Designing a helical minibinder against an ABM domain: what each substitution does at the interface

This binding site asks a small helical protein to satisfy several kinds of chemistry at once. Helices on the target offer greasy side chains, but also glycines, which present no side chain to grip and leave the backbone as the main polar partner. Nearby lie a basic residue, a loop rich in proline and leucine, and a strand where acidic, basic and polar groups sit close together. A purely oily binder would leave the polar groups unanswered, and a purely charged one would waste the greasy surface.

The target is an ABM domain-containing protein from Actinomycetes. Everything below, structures and outcomes alike, is computed; nothing here has been measured in an assay.

Target sequence: MSEVIVVATISPKPGEEQAVRDAVLAAIPEVHGEPGCGKYALHEATGDSTDLVMIERWESFEALATHGGAPALTELGKKIRPLLAGPLDVKTFSPVPAGDANKGAI
Starting binder, 82 residues: DAEEELRLFEKQFLDYRKQIEKQVKREAKNPEERRKVKKQAFQVFFSYFFGDILDVIDEVKDPKLKKKLKKLKDDNEAYLEQ

A model of the two together, with the target as the first chain:
């Protein structure tokens, strides 16, 4: 019922940055085809950090949970888990829409 | 080292459990829905963070680490059924 926003921070091991980035990029088209995917957009840190951030919008918590078990994510996880410096930081949020519909929501 | 990895794993698990409890308060109206939301939330978590490590506990050679991982697995299973 309520949309869910996800901010997932991905931290590659030193030397694995490109391999992680490429693997994540390759998974994106399939994730965009998953039920209830409203947004799944990769971001790079702008400073010295090599962290990647996925910013996501899912139609419902059920859609997010389905994504969590879907092939695109489970196969990506197999590829990148040994390349990461530590566990992903996954935070979920409820939208608080305000003002202009486009500017006040992602 | 294995001890540091276990500590980071435990920290992430506890932090994520806090997020799960907020989601449960928003979504679940009764105990059955509470368990459903918890299991759904842990599916996301295990895909990213924990699935491999908890599935291979029996292959862990360090008995101290193995014991800690088994306890964490058992505690998580109990939590999910509440």
């Amino acid at each position: 019922m309520s949309e869910v926003i996800v901010v997932a921070t991905i931290s590659p091991k030193p030397g694995e940055e490109q391999a992680v980035r490429d693997a994540v990029l390759a998974a994106i088209p399939e994730v965009h085809g998953e039920p209830g995917c409203g947004k799944y957009a990769l971001h790079e840190a702008t400073g010295d950090s090599t962290d990647l951030v996925m910013i996501e919008r899912w139609e419902s918590f059920e859609a997010l949970a389905t994504h969590g078990g879907a092939p695109a994510l489970t196969e990506l996880g197999k590829k990148i888990r040994p390349l990461l410096a530590g566990p992903l930081d996954v935070k979920t949020f409820s939208p608080v829409p305000a003002g202009d519909a486009n500017k006040g929501a992602i | 080292d294995a001890e540091e990895e276990l500590r980071l794993f435990e920290k992430q698990f506890l932090d994520y459990r806090k997020q799960i409890e907020k989601q449960v308060k928003r979504e679940a109206k009764n105990p059955e829905e509470r368990r459903k939301v918890k299991k759904q939330a842990f599916q996301v978590f295990f895909s990213y963070f924990f699935g491999d490590i908890l599935d291979v506990i029996d292959e862990v050679k360090d008995p101290k680490l193995k014991k800690k991982l088994k306890k964490l697995k058992d505690d998580n299973e109990a939590y999910l059924e509440q």

On the target, the helical part of the site includes F61, L64, A65, G68, G69, L73, T74, G77 and R81. The loop runs from L84 to L88, and the strand contributes D89 to T92. The binder meets this with two helices, called helix 1 and helix 2. The starting design is the first incumbent, and the model cannot place it on the target with any certainty. Each mutant is built on the incumbent of its moment.

1. The first mutant carries F49N, a substitution on binder helix 2. Predicted binding is improved, and N49 is carried forward. With F49 the pose is too uncertain to read contacts from. In the new model, the N49 side chain hydrogen-bonds to the backbone of target L88 and rests against P87 and L88, while the residue's own backbone hydrogen-bonds to R81. A likely reason is polarity: asparagine can answer an exposed backbone group, and phenylalanine's side chain cannot.

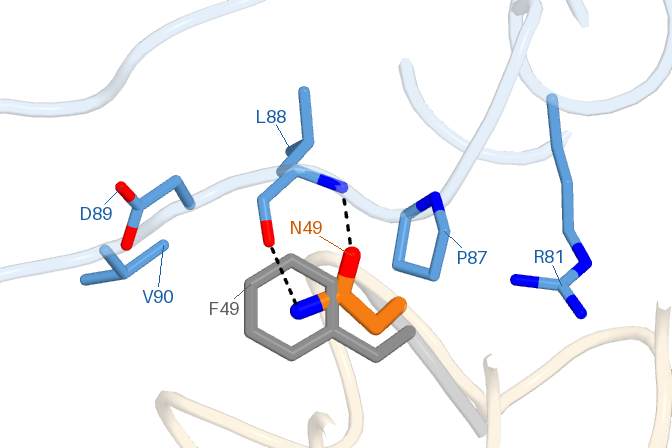
Close-up of F49N, with the old side chain in gray, the new one in orange, and target residues R81, P87, L88, D89 and V90 in blue. Only one of the repeated predictions is pictured each time, with dashes for its possible hydrogen bonds; the description keeps to bonds found in a majority of the models.

2. Next comes V44I, also on helix 2, adding a single carbon to an oily side chain. The modelled interaction gets weaker, so V44 stays. In the incumbent, V44 nestles against target L64 and A65. With I44 the model no longer settles on a trustworthy arrangement, so there are no new contacts to compare. The extra bulk may be awkward in a pose this tentative, though the contacts alone cannot establish that.

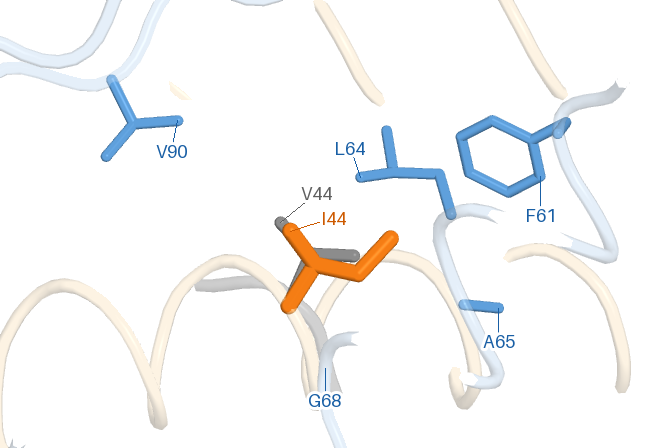
Close-up of V44I with target residues F61, L64, A65, G68 and V90.

3. Y16N replaces a large aromatic residue on helix 1 with a small polar one. Predicted binding is essentially unchanged, and the incumbent keeps Y16. Here Y16 only grazes target L88, and N16 makes no lasting contact, so little seems to be at stake at this position in this pose. Other contacts shift: binder Y48 moves off L88 toward H67 and G68, Q12 leaves P87, and the N49 backbone loses its hydrogen bond to R81.

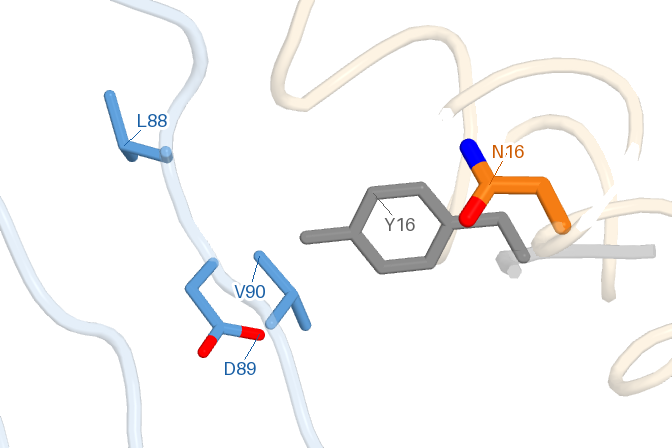
Close-up of Y16N with target residues L88, D89 and V90.

4. This mutant combines L8Y on helix 1 with A41I, F50I and D52V on helix 2. Together they are predicted to diminish binding, and none is kept. Before the change, A41 lies against target F61, L8 brushes P87, F50 brushes R81, and D52 sits at the margin of K78 and R81. Afterward the pose is too uncertain to interpret. D52V does remove a negative charge near two basic residues, which may hurt, but four simultaneous substitutions leave the cause unresolved.

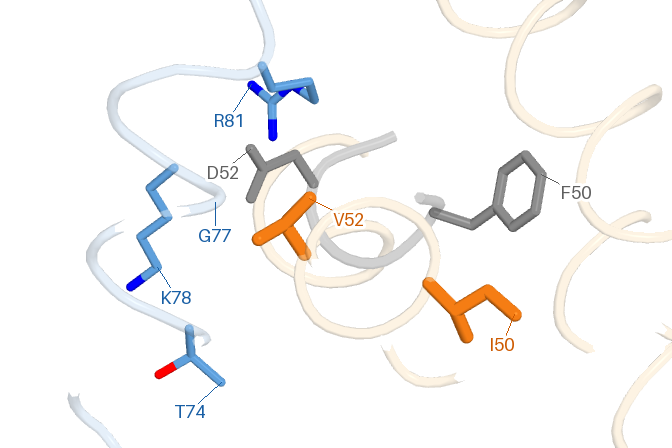
Close-up of D52V and F50I with target residues T74, G77, K78 and R81.

5. D52Y returns to position 52 alone, exchanging a small acid for a large aromatic residue. Predicted binding is greatly improved, and Y52 joins the incumbent. Where D52 had only marginal contact with K78 and R81, Y52 lies against R81, G86 and P87, and its side chain hydrogen-bonds to the backbone of L84 and G86. Tyrosine probably helps by offering both a broad ring and a hydroxyl. Binder L8 and F9 now also reach P87. There are costs: D15 comes near the like-charged D89, Y48 leaves L73, and the N49 backbone loses its bond to R81.

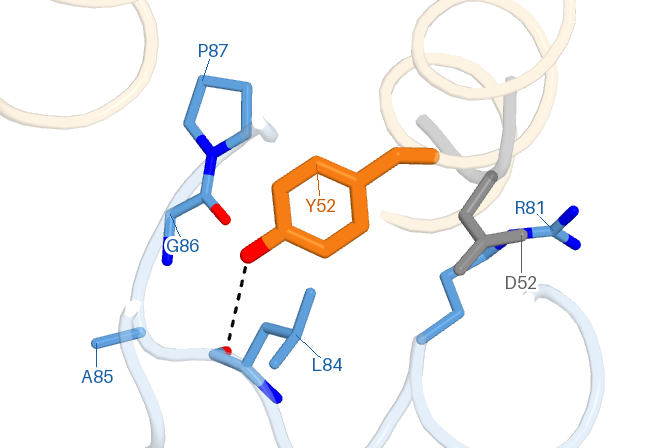
Close-up of D52Y, the old binder laid onto the new pose, with target residues R81, L84, A85, G86 and P87.

6. Y48M swaps an aromatic residue in the middle of helix 2 for a flexible, oily one. The modelled interaction gets much weaker, and Y48 remains. Y48 had covered target G77, R81, L84 and L88; M48 still finds greasy company in L73, G77, I80 and L88, but gives up R81 and L84. Farther away, D15 loses its salt bridge with K91 and Y16 loses V90. Methionine lacks tyrosine's flat ring and hydroxyl, a plausible reason that hydrophobic contact alone does not compensate.

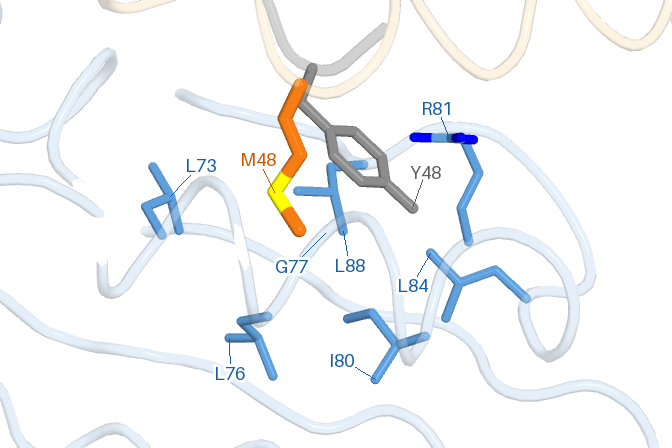
Close-up of Y48M with target residues L73, L76, G77, I80, R81, L84 and L88.

7. Q43M, on helix 2, keeps roughly the same side-chain length but removes the polar amide. Predicted binding is sharply reduced, and Q43 is retained. In the incumbent, Q43 sits against target A65 and G68; with M43 the model offers no dependable pose. The loss of polarity may matter beside this glycine-containing helix. Even so, Q43 shows no hydrogen bond in the incumbent, so its contacts do not fully account for so large a drop.

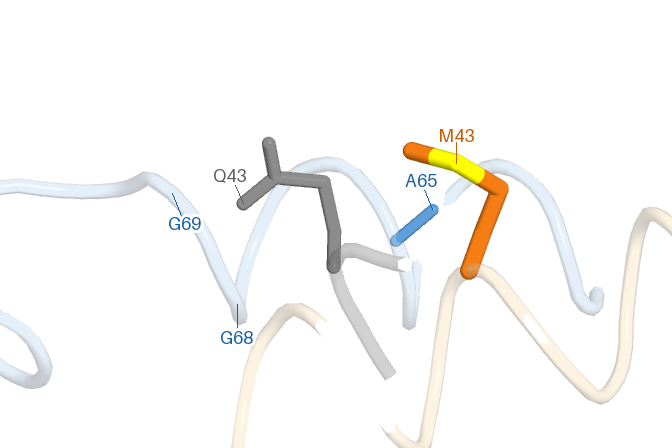
Close-up of Q43M with target residues A65, G68 and G69.

8. Four substitutions arrive together: E5Q on helix 1, and S47K, N49D and D58K on helix 2. As a set they are predicted to boost binding strongly, and all four are carried forward. Q5 hydrogen-bonds to the backbone of target A85, where E5 had only skimmed the loop. K47 bonds to the backbone of G68 and to T74; its greater length probably lets it reach what serine could not. D49 keeps the side-chain bond to the L88 backbone and the contact with P87, adding contact with L88. K58, like D58, touches nothing lasting. Y48 also gains contact with G68 and L73, plus a hydrogen bond to the G68 backbone, while Q12 loses its bond to the L88 backbone. The improvement cannot be assigned to any one change.

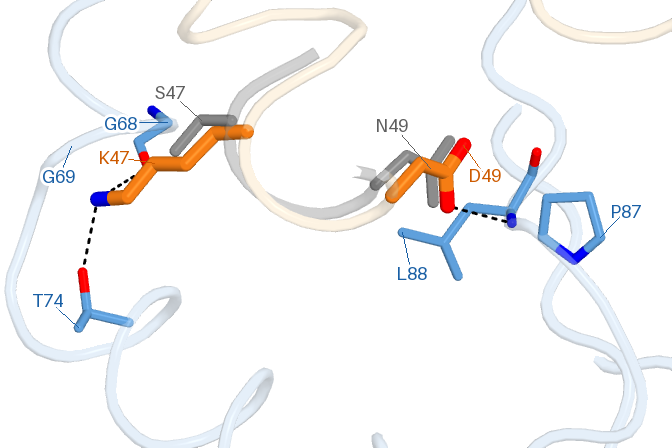
Close-up of N49D and S47K with target residues G68, G69, T74, P87 and L88.

9. V44I is tried again, now in the updated incumbent. This time predicted binding is about the same, and V44 stays. Both side chains touch target F61, L64 and A65, as might be expected of two oily residues differing by one carbon. Around them the contacts rearrange: Q43 gains a hydrogen bond to the G69 backbone, while K47 loses its bond to the G68 backbone, Q40 leaves E62 and F45 leaves F61.

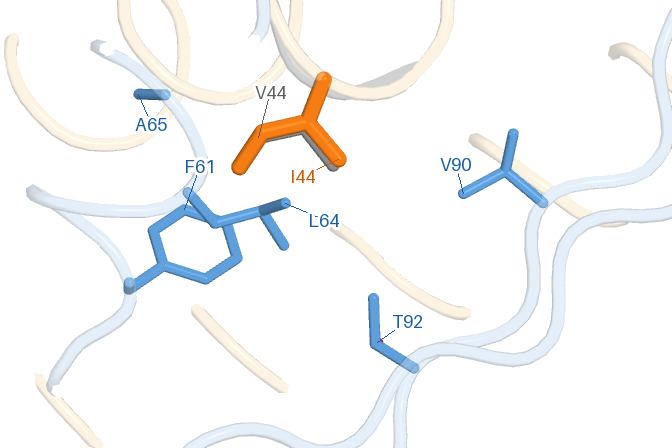
Close-up of V44I with target residues F61, L64, A65, V90 and T92.

10. The next mutant joins D15W and Q23L on helix 1 with Y52V and D55Y on helix 2. The modelled interaction becomes far weaker, and the incumbent stands. W15 still leans on target K91 but cannot form D15's salt bridge, and Y55 touches R81 and P82 without D55's salt bridge to R81. Losing two acids that face basic residues is a reasonable partial explanation. V52 still meets R81 and L84, and L23 still meets F61. Q19, itself unaltered, loses its hydrogen bonds to V90 and T92. The separate contributions cannot be untangled.

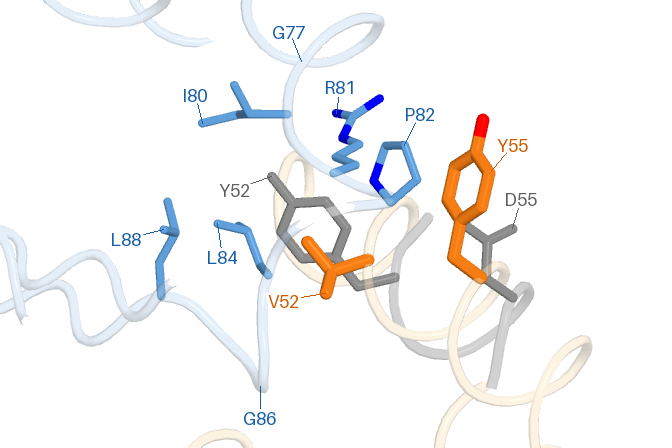
Close-up of Y52V and D55Y with target residues G77, I80, R81, P82, L84, G86 and L88.

11. Q19L tests position 19 on helix 1 by itself, replacing an amide with an oily side chain of similar size. Predicted binding falls steeply, and Q19 is kept. The Q19 side chain hydrogen-bonds to the backbone of target V90 and T92 and to the T92 side chain; L19 merely skims the strand. The simplest inference is that leucine cannot replace those hydrogen bonds. The D15 salt bridge with K91 and the Q12 hydrogen bond to D89 disappear as well.

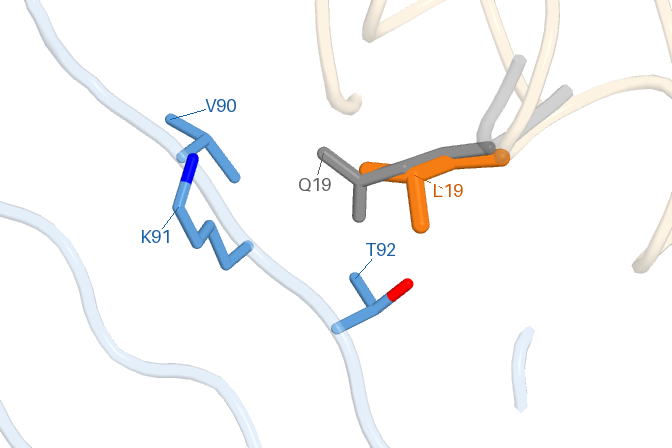
Close-up of Q19L with target residues V90, K91 and T92.

12. L8Y puts a bulky aromatic residue at position 8 of helix 1, this time with no companion changes. It is predicted to diminish binding severely, so L8 remains. Both L8 and Y8 rest against target P87, so the direct contact survives. Around it, Q5 loses its bond to the A85 backbone, Q12 leaves P87 and Y48 leaves G68, although Q12, Q43 and Y52 each gain a hydrogen bond to target backbone. Tyrosine's extra size may disturb the neighbors, but the contacts do not explain the scale of the loss.

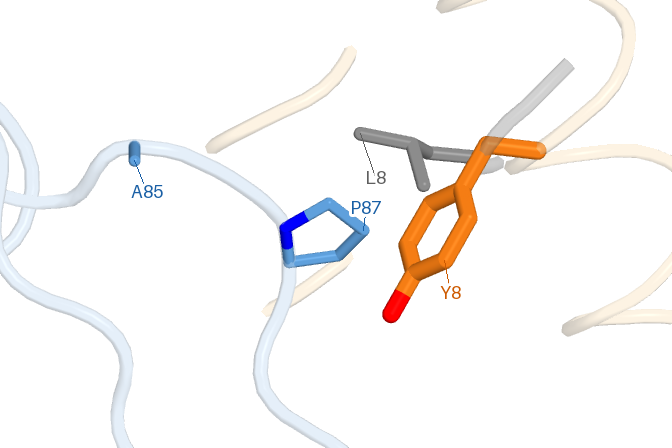
Close-up of L8Y with target residues A85 and P87.

13. Here Q5A, Q12N and E27S on helix 1 are combined with Y52N on helix 2. Predicted binding is reduced, and none is adopted. A5 gives up the bond to the A85 backbone. N12 gains one to the L88 backbone but loses Q12's bond to D89 and its contacts with P87, L88 and D89. S27 drops a faint touch on F61, and N52 keeps R81 but not L84. All four side chains become smaller, which probably costs reach, though no single one can be blamed.

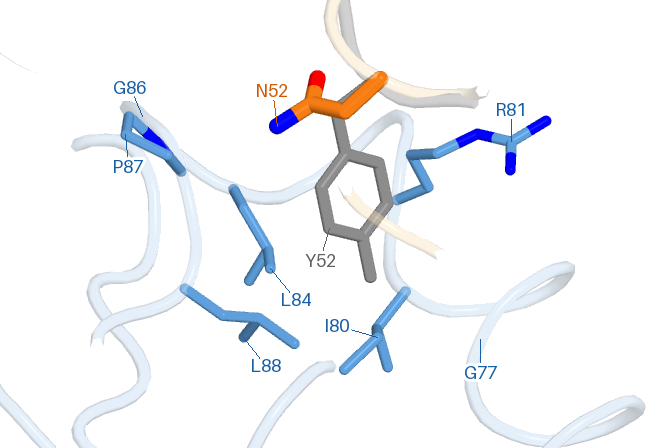
Close-up of Y52N with target residues G77, I80, R81, L84, G86, P87 and L88.

14. This mutant carries L8F and F9P on helix 1, with K36N and G51Q on helix 2. The modelled interaction is much weaker, and the incumbent is unchanged. F8 still meets target P87, but P9 touches nothing lasting where F9 had also met P87. Q51 gains contact with R81, and N36 loses a slight touch on E62. Q5 and Q12 lose their hydrogen bonds to the A85 backbone and to D89. Proline is a poor fit within a helix and may contribute, but the substitutions are not separated.

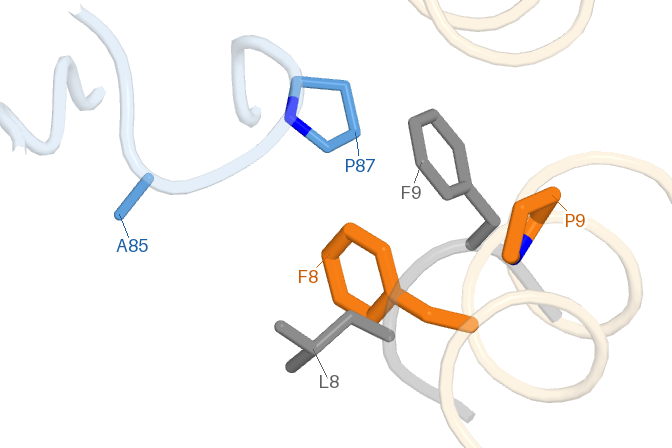
Close-up of L8F and F9P with target residues A85 and P87.

15. Y16E and E27L on helix 1 are paired with Y48L and Y52N on helix 2. Predicted binding drops dramatically, and all four are set aside. In this incumbent Y16 hydrogen-bonds to the backbone of target L88 and V90 and lies on V90; E16 does none of this. L48 retains only L88, losing Y48's bonds to the backbone of G68 and T74. N52 bonds to R81 but leaves L84, while L27 gains F61. Three tyrosines vanish at once, so lost aromatic surface is a likely factor, with no way to rank the positions.

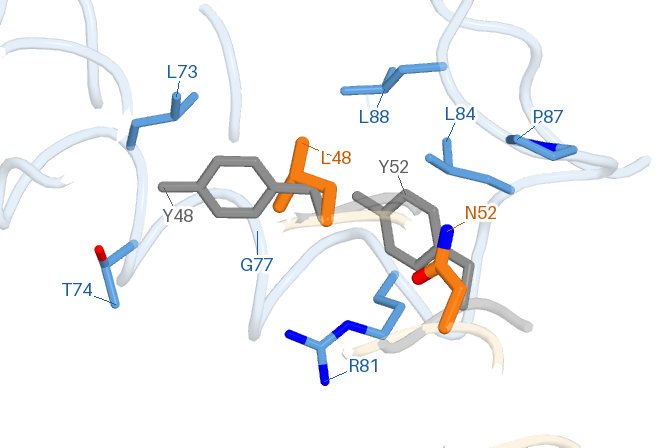
Close-up of Y48L and Y52N with target residues L73, T74, G77, R81, L84, P87 and L88.

16. Y48W keeps an aromatic ring at position 48 but makes it larger. Predicted binding is reduced, and Y48 stays in the incumbent. W48 spreads over target L73, L76, G77, I80, R81, L84 and L88, yet loses Y48's hydrogen bonds to the backbone of G68 and T74. K47 also loses its bonds to the G68 backbone and to T74. The likely lesson is that added greasy contact does not make up for the missing tyrosine hydroxyl.

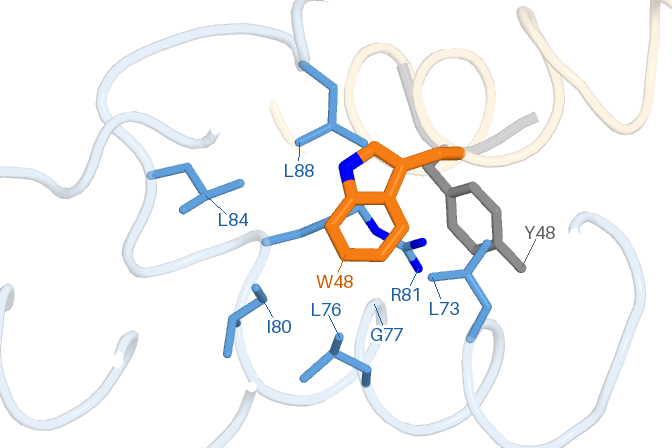
Close-up of Y48W with target residues L73, L76, G77, I80, R81, L84 and L88.

17. The last mutant combines L8Y, F9L and E27W on helix 1 with Q43V on helix 2. Predicted binding is again far lower, and nothing is carried forward. Y8 and L9 both lose target P87. V43 keeps G68 but drops A65, whereas W27 gains V4 and F61. Q5 and Q12 lose their hydrogen bonds to the A85 backbone and to D89. Weaker contact with the proline loop may be part of the cause, but the four effects remain entangled.

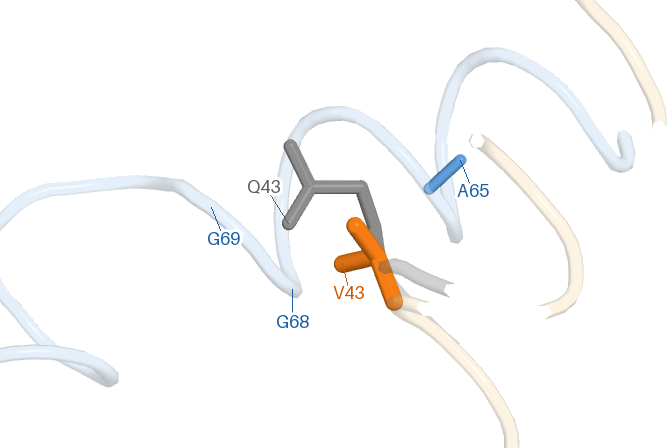
Close-up of Q43V with target residues A65, G68 and G69.

The overall best is therefore the mutant from paragraph 8, which differs from the starting design by E5Q, S47K, F49D, D52Y and D58K. Its predicted binding is far better than the start's, and its pose is modelled with confidence.

Final binder: DAEEQLRLFEKQFLDYRKQIEKQVKREAKNPEERRKVKKQAFQVFFKYDFGYILDVIKEVKDPKLKKKLKKLKDDNEAYLEQ

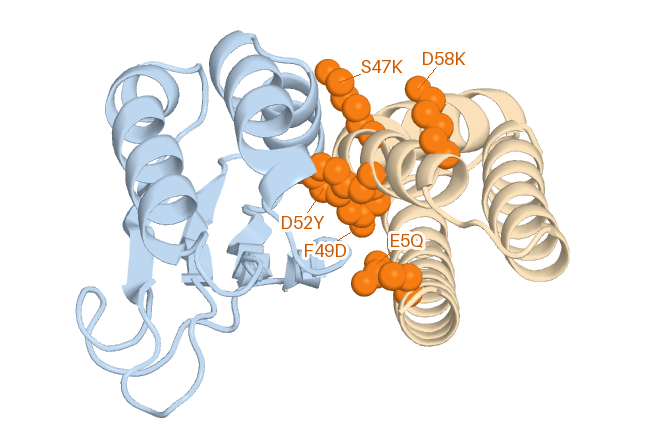
The whole final complex, with the target in pale blue, the binder in pale orange, and the side chains that differ from the start shown as orange spheres.

What this target wants, according to the predictions, is a binder whose two helices mix greasy contact with well-placed polar groups. On helix 2, they favor tyrosine at 48, where methionine and tryptophan each do worse alone; the ring and the hydroxyl both appear useful. They also favor tyrosine at 52 over aspartate, to cover R81 and the neighboring loop. Glutamine suits 43, and a small oily residue suits 44, where isoleucine is tolerated only in the better-defined pose. At 49, a polar side chain that bonds to the L88 backbone is preferred to phenylalanine; whether aspartate beats asparagine is unresolved. Lysine at 47 and an acid at 55, facing R81, look sensible but were never tested alone.

On helix 1, the clearest requirement is glutamine at 19, to hydrogen-bond with the V90 to T92 strand. Leucine is favored at 8, against P87, over tyrosine. Glutamine at 5 and 12, phenylalanine at 9, an acid at 15 near K91 and tyrosine at 16 all fit the final contacts, but the evidence for them is mixed with other changes, and losing Y16 cost little in the early pose.

The predictions advise against trading hydrogen-bonding side chains for oily ones, against extra bulk at position 8, and against judging a substitution by greasy contact alone.